# A Nanobody Against an Acylphosphatase, Residue by Residue

## The target and its binding face

The target is an acylphosphatase from Alphaproteobacteria; the sequence used here may be one domain of a longer protein. Acylphosphatases are small enzymes that hydrolyse acyl phosphates.

Target sequence: MQAVRVRIFGQVQGVGYRQWVEVTARANGLTGWVRNRADGSVEAIFQGTVVQVQQIVADCRRGPISARVSHVESEEVSFDPALAASFVRLSTV

The binder is a nanobody, a single antibody domain that reaches its target mainly through three loops, CDR1, CDR2 and CDR3. Residues in both chains are numbered sequentially along the sequences shown.

Starting nanobody: QVQLVESGGGLVQAGGSLRLSCGASGTDFEHTVFGWYRQASGKQRELVASISIDGSTYYADSVKGRFTISRDNAKNTVYLQMNSLKPEDTAVYYCKAIDLGTPENPSYWGQGTQVTVSS

Structure prediction before any mutation:
């Protein structure tokens, strides 16, 4: 099991990015969360198998059709089983 | 200040039931994830159950079908109903909170409540 925090920059808010992340993460059995940040970026925690986590991080470089991703920052973080119940969409912070 | 206060622990015979409570204050309760962890003597702390902000729940395999986590937003309280208790359930039970309403997503722990299951 692996956990990764990502920060996604570009034209990524208001283009269906969080919904795309949520749908993709749930379809692949990932847990964690996604939110907009006040600086215009999208932030997420992905938890799952190494293969599934690496795949969604790679997919974030493209995002949904309407997004224009400039870059993605990622860092490995500790897996938190308390976040393993679902994948949730959070409010902007 | 965030405070988590566990209660409801005690001594119970095998096959019995116990309900733990975790009262939370100082957090945005509706945007907080809660988990119950336990630590038996000489062992690592392990997750027992968690409940997310959308009400979804997760259970460790060792307690599935016997334990139920729930939350009462009106009382800012999380519960763990423990049925069909076994001696191997003996541990200190801890409440954990993860506040997803802030940029830092800070975690908080309670001080724990002892559960002892006699054979």
């Amino acid at each position: 099991m692996q956990a990764v925090r990502v920060r996604i920059f570009g034209q990524v808010q208001g283009v269906g990015y969080r919904q795309w992340v949520e749908v993709t993460a749930r379809a692949n059995g990932l847990t964690g969360w996604v939110r907009n940040r006040a600086d215009g970026s999208v932030e997420a925690i992905f938890q799952g198998t190494v293969v599934q986590v690496q795949q969604i991080v790679a997919d974030c470089r493209r995002g949904p059709i309407s997004a224009r991703v400039s870059h993605v920052e990622s860092e490995e973080v500790s897996f938190d089983p308390a976040l393993a119940a679902s994948f949730v969409r959070l409010s902007t912070v | 200040q965030v405070q988590l206060v566990e209660s409801g622990g005690g001594l119970v015979q095998a096959g019995g039931s116990l309900r733990l409570s975790c009262g939370a204050s100082g957090t945005d309760f509706e945007h907080t994830v809660f988990g119950w962890y336990r630590q038996a003597s000489g062992k690592q702390r392990e997750l027992v159950a968690s409940i997310s902000i959308d009400g979804s729940t997760y259970y460790a395999d060792s307690v599935k079908g016997r334990f139920t986590i729930s939350r009462d937003n009106a009382k800012n309280t999380v519960y763990l109903q423990m049925n069909s208790l076994k001696p191997e359930d003996t541990a200190v039970y801890y409440c954990k909170a993860i506040d997803l309403g802030t940029p830092e997503n800070p975690s908080y722990w309670g001080q724990g409540t002892q559960v002892t299951v006699s054979s």

The site on the target combines three kinds of surface. Arginines (Arg26, Arg35 and Arg37) supply positive charge. Trp33, Leu83, Val88 and Leu90 offer greasy surface. The stretch from Asp80 to Ser86 is mostly small residues, and its backbone is available for hydrogen bonds.

The starting nanobody meets all three. In CDR2, Asp54 forms a salt bridge with the target's Arg26, and Ser50 hydrogen-bonds to the backbone of Ala82. In CDR3, Leu100 rests on Trp33 and Leu90, while the backbones of Thr102 and Pro103 hydrogen-bond to Arg35.

Both the structures and the outcomes below are computer predictions; nobody has measured binding for any of these designs. In each round, replacements are made on the incumbent, the best design so far, and are kept only if the new design is predicted to be better.

## CDR3 and CDR2 across the arginines and the greasy patch

Round 1 tests p.Lys96Gln/p.Leu100Ile, both in CDR3. The pair is expected to reduce affinity greatly, so the incumbent stays. Before the change, Lys96 forms a salt bridge with the target's Asp80, and Leu100 packs against Trp33 and Leu90. The variant's placement is too uncertain to read new contacts from. One likely factor is charge: Gln is neutral and cannot replace the salt bridge. The Leu100 replacement may matter as well, and this round cannot separate the two.

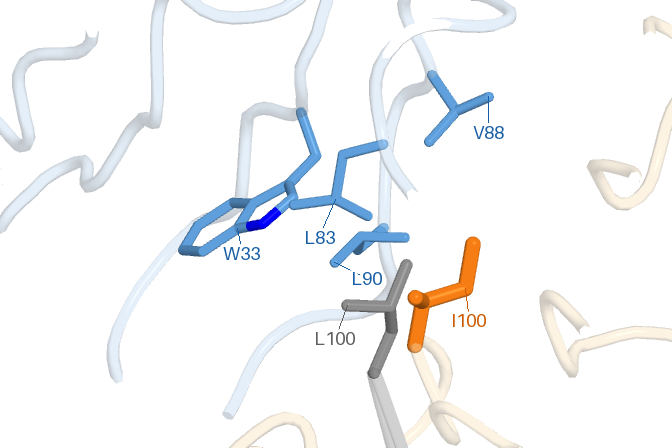
Close-up of p.Leu100Ile, with the old side chain in gray, the new one in orange, and the target's Trp33, Leu83, Val88 and Leu90 in blue. Each close-up shows one of several predicted models, with close polar atoms joined by dashes; the text follows the consensus of the predictions, so the two can differ.

Round 2 tests p.Val33Ile/p.Asp54Glu, in CDR1 and CDR2. Affinity is expected to fall, and the incumbent is unchanged. Ile33 still packs against the target's Ala82 but loses Leu83. Glu54 keeps the hydrogen bond to Ser86 and the contact with Val88, yet the salt bridge to Arg26 disappears. Glu carries the same charge as Asp on a longer side chain, so length, rather than charge, is probably what disturbs that pairing.

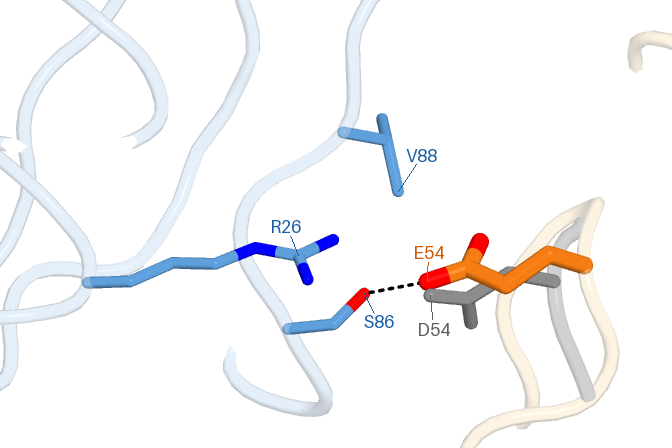
Close-up of p.Asp54Glu beside the target's Arg26, Ser86 and Val88.

Round 3 tests p.Ser52Asp/p.Pro103Trp, one in CDR2 and one in CDR3. It is expected to reduce affinity severely, and neither replacement is carried forward. Ser52 only grazes the target's Ala85, Ser86 and Val88, whereas Pro103 packs against Val93 and hydrogen-bonds to Arg35 through its backbone. The model does not settle on a reliable position for the variant, so its contacts are unknown. Both new side chains are larger than the old ones, and crowding is a reasonable suspicion.

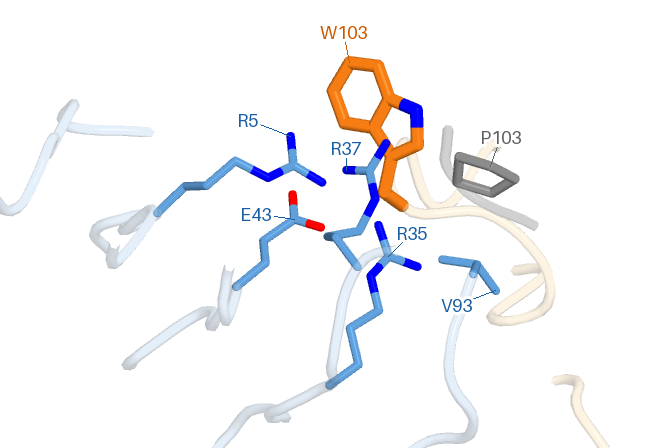
Close-up of p.Pro103Trp, laid onto the earlier design's pose, near the target's Arg35, Arg37 and Val93.

Round 4 tests p.Asp54Val/p.Asn105Ala, in CDR2 and CDR3. A large loss of affinity is expected, and the incumbent holds. Asp54 is the residue that pairs with the target's Arg26, bonds to Ser86 and touches Val88. Asn105 sits lightly against Trp33 and Arg35. No trustworthy arrangement emerges for the variant. Val has no charge to offer Arg26, which probably contributes, although the loss of Asn105 is tested at the same time.

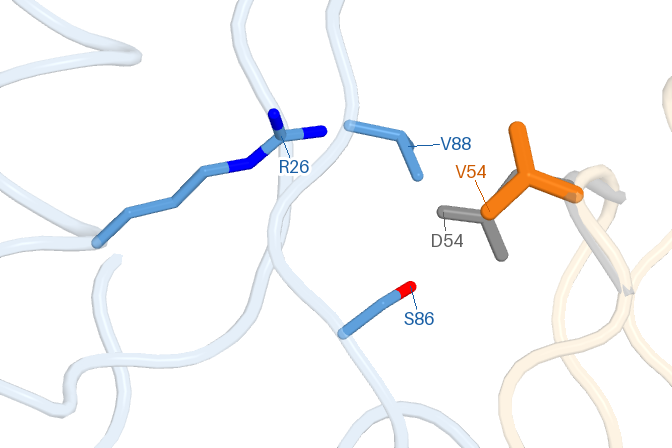
Close-up of p.Asp54Val beside the target's Arg26, Ser86 and Val88.

Round 5 tests p.Ser50Glu/p.Ser52Pro, both in CDR2. The prediction is again a steep reduction in affinity, and the incumbent remains. Ser50 packs against the target's Ala82 and hydrogen-bonds to its backbone; Ser52 makes only light contact with Ala85, Ser86 and Val88. The variant's binding arrangement is left unresolved. Glu is larger than Ser and charged, so it may suit the space beside Ala82 poorly, but Pro52 could be just as responsible.

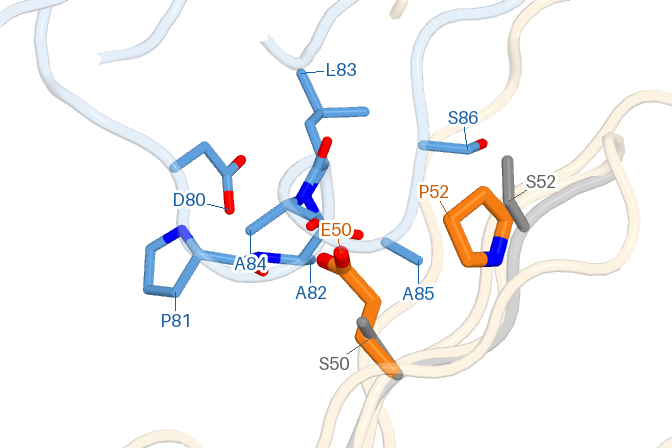
Close-up of p.Ser50Glu/p.Ser52Pro, laid onto the earlier design's pose, near the target's Pro81, Ala82, Ala85 and Ser86.

## The outer edges of CDR1 and CDR2

Round 6 tests p.His31Gln/p.Ser56Gly, in CDR1 and CDR2. Together they are expected to enhance affinity, and both are carried into a new incumbent. His31 has no steady contact with the target; Gln31 lightly touches Leu90 and Ser91. At position 56 the change runs the other way, since Ser packs against Ala85 and Gly merely brushes it. These small shifts do not clearly explain the gain, and the round does not show which replacement provides it.

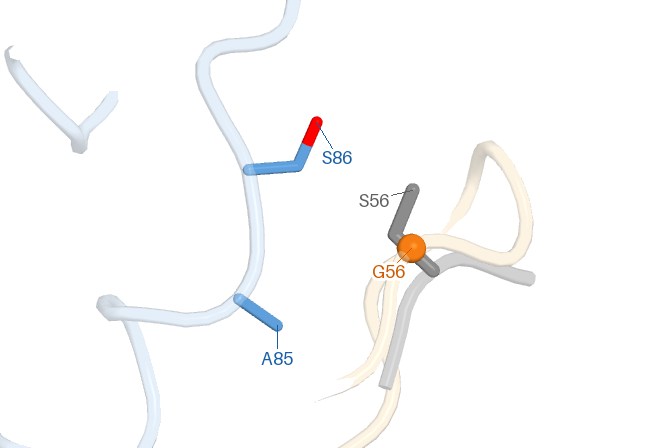
Close-up of p.Ser56Gly near the target's Ala85 and Ser86.

## CDR3 against Trp33, Arg35 and Val93

Round 7 tests p.Leu100Ile/p.Pro103His, both in CDR3. Affinity is expected to drop sharply, so the round 6 design stays the incumbent. Ile100 keeps its contact with the target's Leu90 but loses Trp33. His103 retains everything Pro103 had: the backbone hydrogen bond to Arg35 and the packing against Val93. Asn105 even gains a hydrogen bond to Trp33. Ile is as greasy as Leu but differently branched, so shape may be the problem at position 100, with a contribution from His103 still possible.

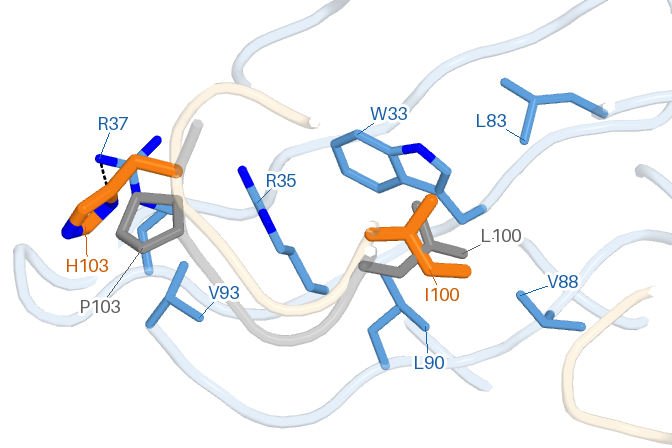
Close-up of p.Leu100Ile/p.Pro103His near the target's Trp33, Arg35, Leu90 and Val93.

Round 8 tests p.Ile53Gln/p.Leu100Tyr, in CDR2 and CDR3. This pair is expected to enhance affinity, and the design carrying it becomes the incumbent. Ile53 packs against the target's Val88, while Gln53 packs against Leu90 instead. Tyr100 keeps Leu100's contacts with Trp33 and Leu90, adds Leu83, and gains a hydrogen bond from its backbone to Arg35. Elsewhere, Gln31 now hydrogen-bonds to Ser91 and to its backbone, and Asn105 to Arg35. Tyr's large aromatic ring plausibly suits this greasy patch, though Gln53 may share the credit.

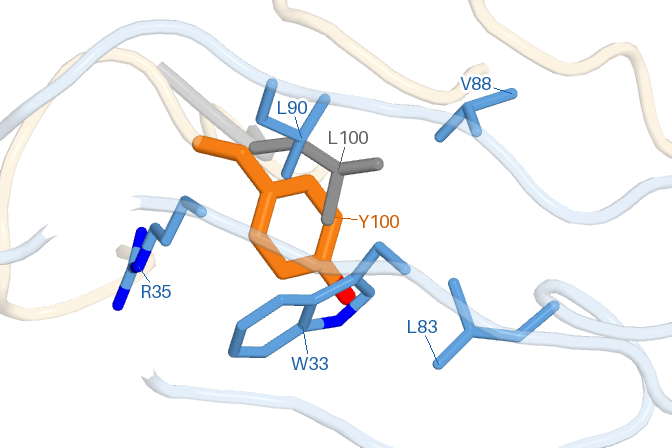
Close-up of p.Leu100Tyr near the target's Trp33, Arg35, Leu83 and Leu90.

Round 9 tests p.Tyr58Phe/p.Pro103Trp, in CDR2 and CDR3. It is expected to reduce affinity, and the incumbent keeps its place. Tyr58 packs against the target's Pro81, Ala84 and Ala85; Phe58 gives up Pro81. Trp103 preserves Pro103's backbone hydrogen bond to Arg35 and its contact with Val93, and also reaches Arg37. The extra contact evidently does not compensate in the prediction. Phe lacks Tyr's hydroxyl, which may matter at position 58, but the two replacements remain entangled.

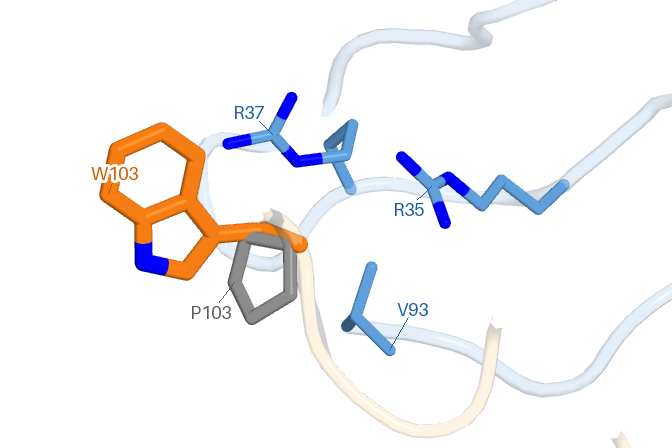
Close-up of p.Pro103Trp near the target's Arg35, Arg37 and Val93.

Round 10 tests p.Ser52Asp/p.Gly101Tyr, again pairing CDR2 with CDR3. Affinity is expected to fall a long way, and the incumbent survives. Ser52 has its familiar light contact with the target's Ala85, Ser86 and Val88, and Gly101 just reaches Val93. The variant cannot be placed with confidence, so there is no new interface to compare. Both replacements put a bulkier side chain where a small one sits, which may be hard to accommodate.

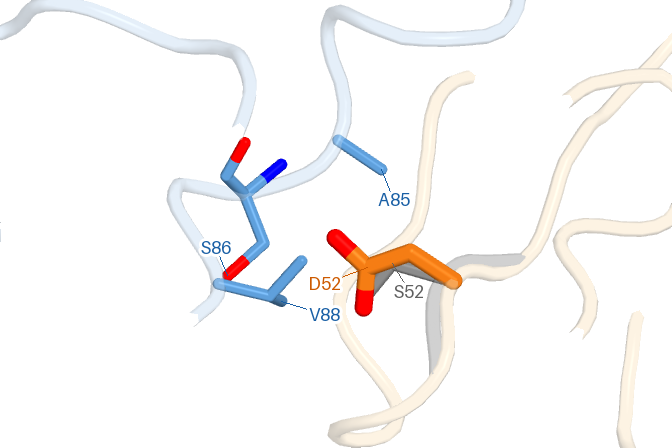
Close-up of p.Ser52Asp, laid onto the earlier design's pose, near the target's Ala85, Ser86 and Val88.

Round 11 tests p.Ser50Ala/p.Pro103Asp, in CDR2 and CDR3. The expected effect is a major reduction in affinity, and neither replacement is kept. Ser50's side chain hydrogen-bonds to the backbone of the target's Ala82; Ala has no hydroxyl with which to do so. Asp103 might look attractive beside Arg35 and Arg37, yet opposite charges nearby do not rescue this design. Its predicted position is unreliable, so the missing hydroxyl is only a probable part of the explanation.

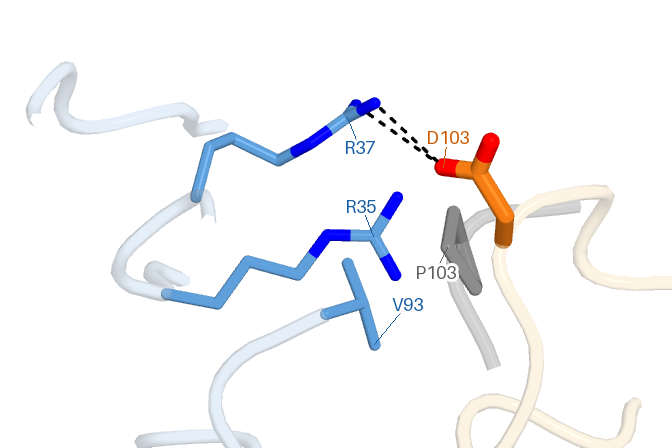
Close-up of p.Pro103Asp near the target's Arg35, Arg37 and Val93.

## CDR2 along the Pro81 to Ala85 stretch

Round 12 tests p.Thr57Ala/p.Tyr58Asn, neighbors in CDR2. The pair is expected to enhance affinity, and both replacements enter the new incumbent. Position 57 hardly changes: Thr and Ala each make slight contact with the target's Ala85. At position 58, Asn keeps the packing against Ala84 and Ala85 and trades Tyr's contact with Pro81 for a hydrogen bond to that residue's backbone. Val33 also packs against Ala82. Asn's polar side chain is the likelier source of the gain, but Ala57 is not tested separately.

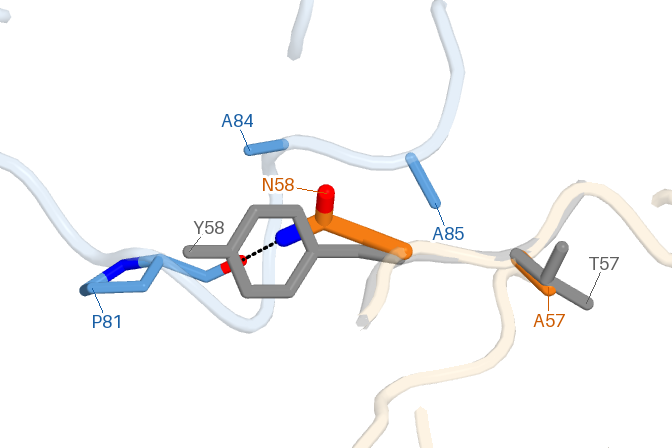
Close-up of p.Tyr58Asn/p.Thr57Ala near the target's Pro81, Ala84 and Ala85.

## CDR3 and its neighbors in CDR1 and CDR2

Round 13 tests p.Ser52Asn/p.Tyr100Arg, in CDR2 and CDR3. A large reduction in affinity is expected, leaving the incumbent as it is. Tyr100 spans the target's Trp33, Leu83 and Leu90 and bonds to Arg35 through its backbone, while Ser52 contributes only passing contact. The variant's pose is too doubtful to interpret. Arg100 would bring positive charge toward the already positive Arg35, a plausible source of trouble, although Asn52 changes at the same time.

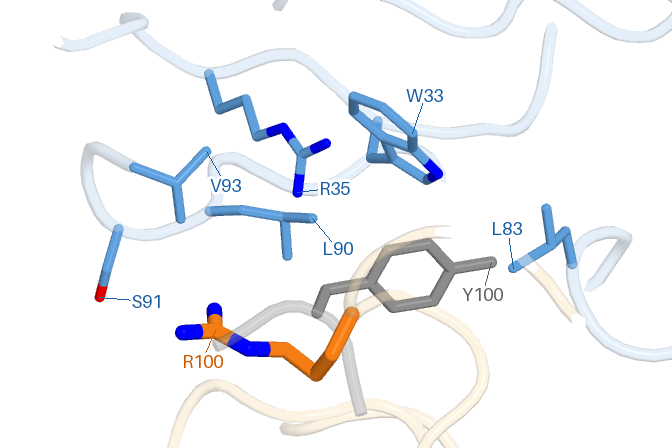
Close-up of p.Tyr100Arg near the target's Trp33, Arg35, Leu83 and Leu90.

Round 14 tests p.Ile98Asn/p.Gly101Thr, both in CDR3. It is expected to reduce affinity by a wide margin, and the incumbent stands. Ile98 only skims the target's Asp80, whereas Asn98 hydrogen-bonds to it. Thr101 touches Val93 as lightly as Gly101 does. Pro103 gains packing against Arg37, while Val33 loses Leu83. On contacts alone this looks close to an even exchange, so the size of the predicted loss goes unexplained.

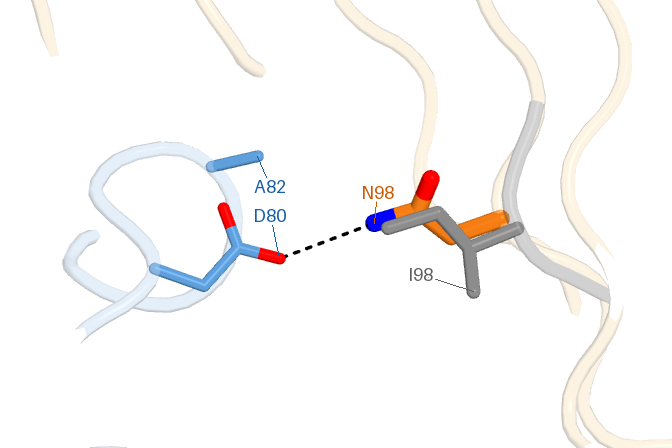
Close-up of p.Ile98Asn near the target's Asp80 and Ala82.

Round 15 tests p.Val33Leu/p.Ser52Asp, in CDR1 and CDR2. Affinity is expected to decline heavily, and the incumbent is retained. Leu33 keeps Val33's contacts with the target's Ala82 and Leu83. Asp52 gains a hydrogen bond to Ser86 and packs against Val88, but Asp54 loses its own bond to Ser86 and Asn58 loses Ala84. Gln31 picks up packing against Ser91, and Leu47 against Ala82. Asp52 seems to take over a partner that Asp54 already serves, which may explain why its new contacts bring no predicted benefit.

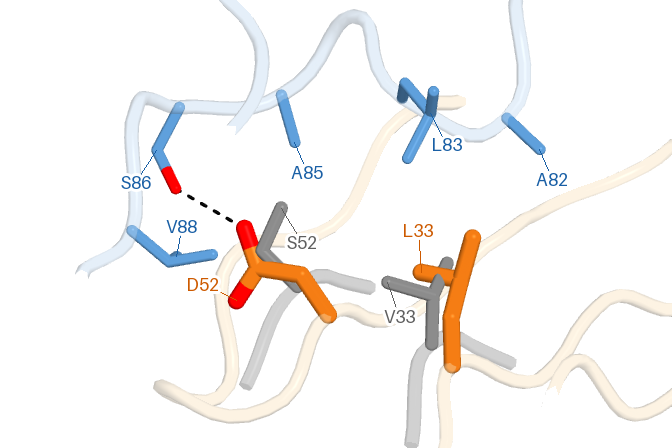
Close-up of p.Ser52Asp/p.Val33Leu near the target's Ala82, Leu83, Ser86 and Val88.

Round 16 tests p.Tyr100Arg/p.Gly101Gln, adjacent in CDR3. The pair is expected to reduce affinity drastically, and the incumbent does not change. Tyr100 again stands to lose its contacts with the target's Trp33, Leu83 and Leu90, and Gly101 its faint touch on Val93. No dependable pose is available for the variant. Replacing an aromatic ring with a positive charge near Arg35 remains a sensible suspect, with Gln101 as a possible accomplice.

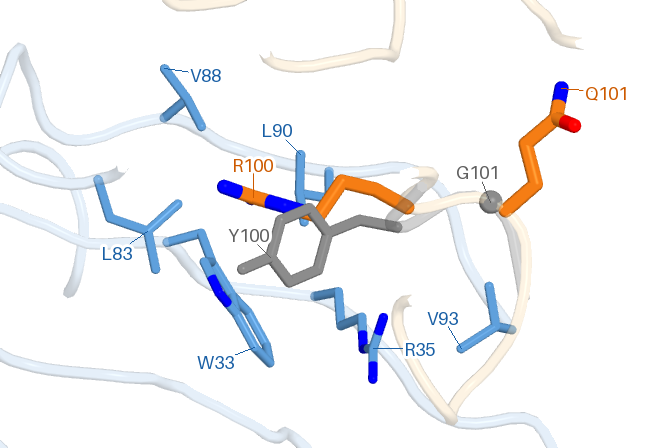
Close-up of p.Tyr100Arg/p.Gly101Gln near the target's Trp33, Arg35, Leu90 and Val93.

Round 17 tests p.Asn58His/p.Tyr100Leu, in CDR2 and CDR3. It is expected to reduce affinity, and the incumbent is kept. His58 still packs against the target's Ala84 and Ala85 but loses the hydrogen bond to Pro81's backbone, which Ser50 now makes instead. Leu100 holds Trp33, Leu90 and the backbone bond to Arg35, but not Leu83. Gln31 also loses one of its hydrogen bonds to Ser91. Leu's smaller, non-aromatic side chain probably covers less of the patch, though His58 may add to the loss.

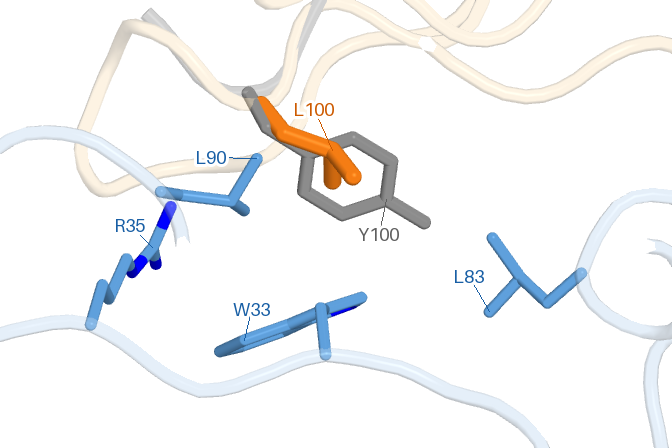
Close-up of p.Tyr100Leu near the target's Trp33, Arg35, Leu83 and Leu90.

## The assembled interface

The best design overall is the one from round 12. It carries p.His31Gln, p.Ile53Gln, p.Ser56Gly, p.Thr57Ala, p.Tyr58Asn and p.Leu100Tyr, and is expected to enhance affinity greatly relative to the starting nanobody.

Final nanobody: QVQLVESGGGLVQAGGSLRLSCGASGTDFEQTVFGWYRQASGKQRELVASISQDGGANYADSVKGRFTISRDNAKNTVYLQMNSLKPEDTAVYYCKAIDYGTPENPSYWGQGTQVTVSS

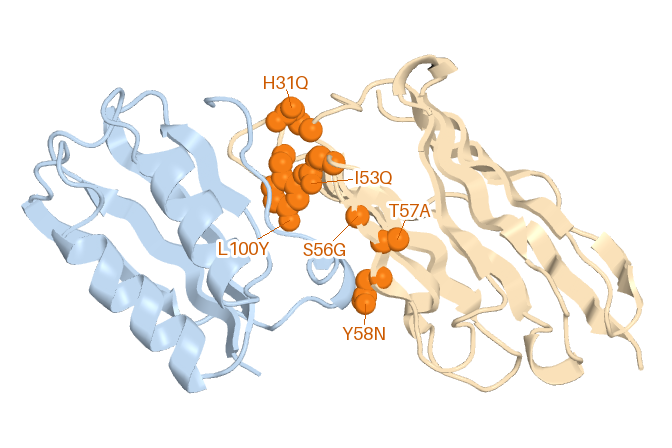
The whole final complex, with the target in pale blue, the binder in pale orange, and the side chains that differ from the start as orange spheres.

## What this target wants from a binder

The predictions favor an acidic side chain of the right length at binder position 54. Asp pairs with the target's Arg26, while Glu and Val both appear in weaker designs. At position 100 they favor a broad aromatic residue against Trp33, Leu83 and Leu90. Tyr arrives with a predicted gain; designs with Ile or Arg there fare much worse, and returning to Leu accompanies a smaller loss.

Along the target's Pro81 to Ala85 stretch, small polar side chains look best. Ser50 and Asn58 both hydrogen-bond to the backbone here. Glu or Ala at 50, and Phe or His at 58, all come with predicted losses. Gln31, bonded to Ser91, and Gln53, packed on Leu90, belong to improved designs, but their separate contributions are unknown.

Several positions are best left alone. Ser52 touches little, yet every design that replaces it with Asp, Asn or Pro is predicted to be much weaker. The same holds for Gly101 with Tyr, Thr or Gln. Pro103 also looks worth keeping, since Trp, His and Asp all accompany losses, even when its contacts survive. Val33 is similar: neither Ile nor Leu appears in a better design. Evidence for Lys96, Ile98 and Asn105 is thinner, with one replacement tried at each.

Every round changes two residues, so these preferences are shared evidence rather than isolated proof. The broader lesson is that added contacts alone do not ensure a better prediction. What to avoid is extra bulk or charge at the small CDR2 and CDR3 positions, positive charge near Arg35, and any exchange that gives up the pairing with Arg26.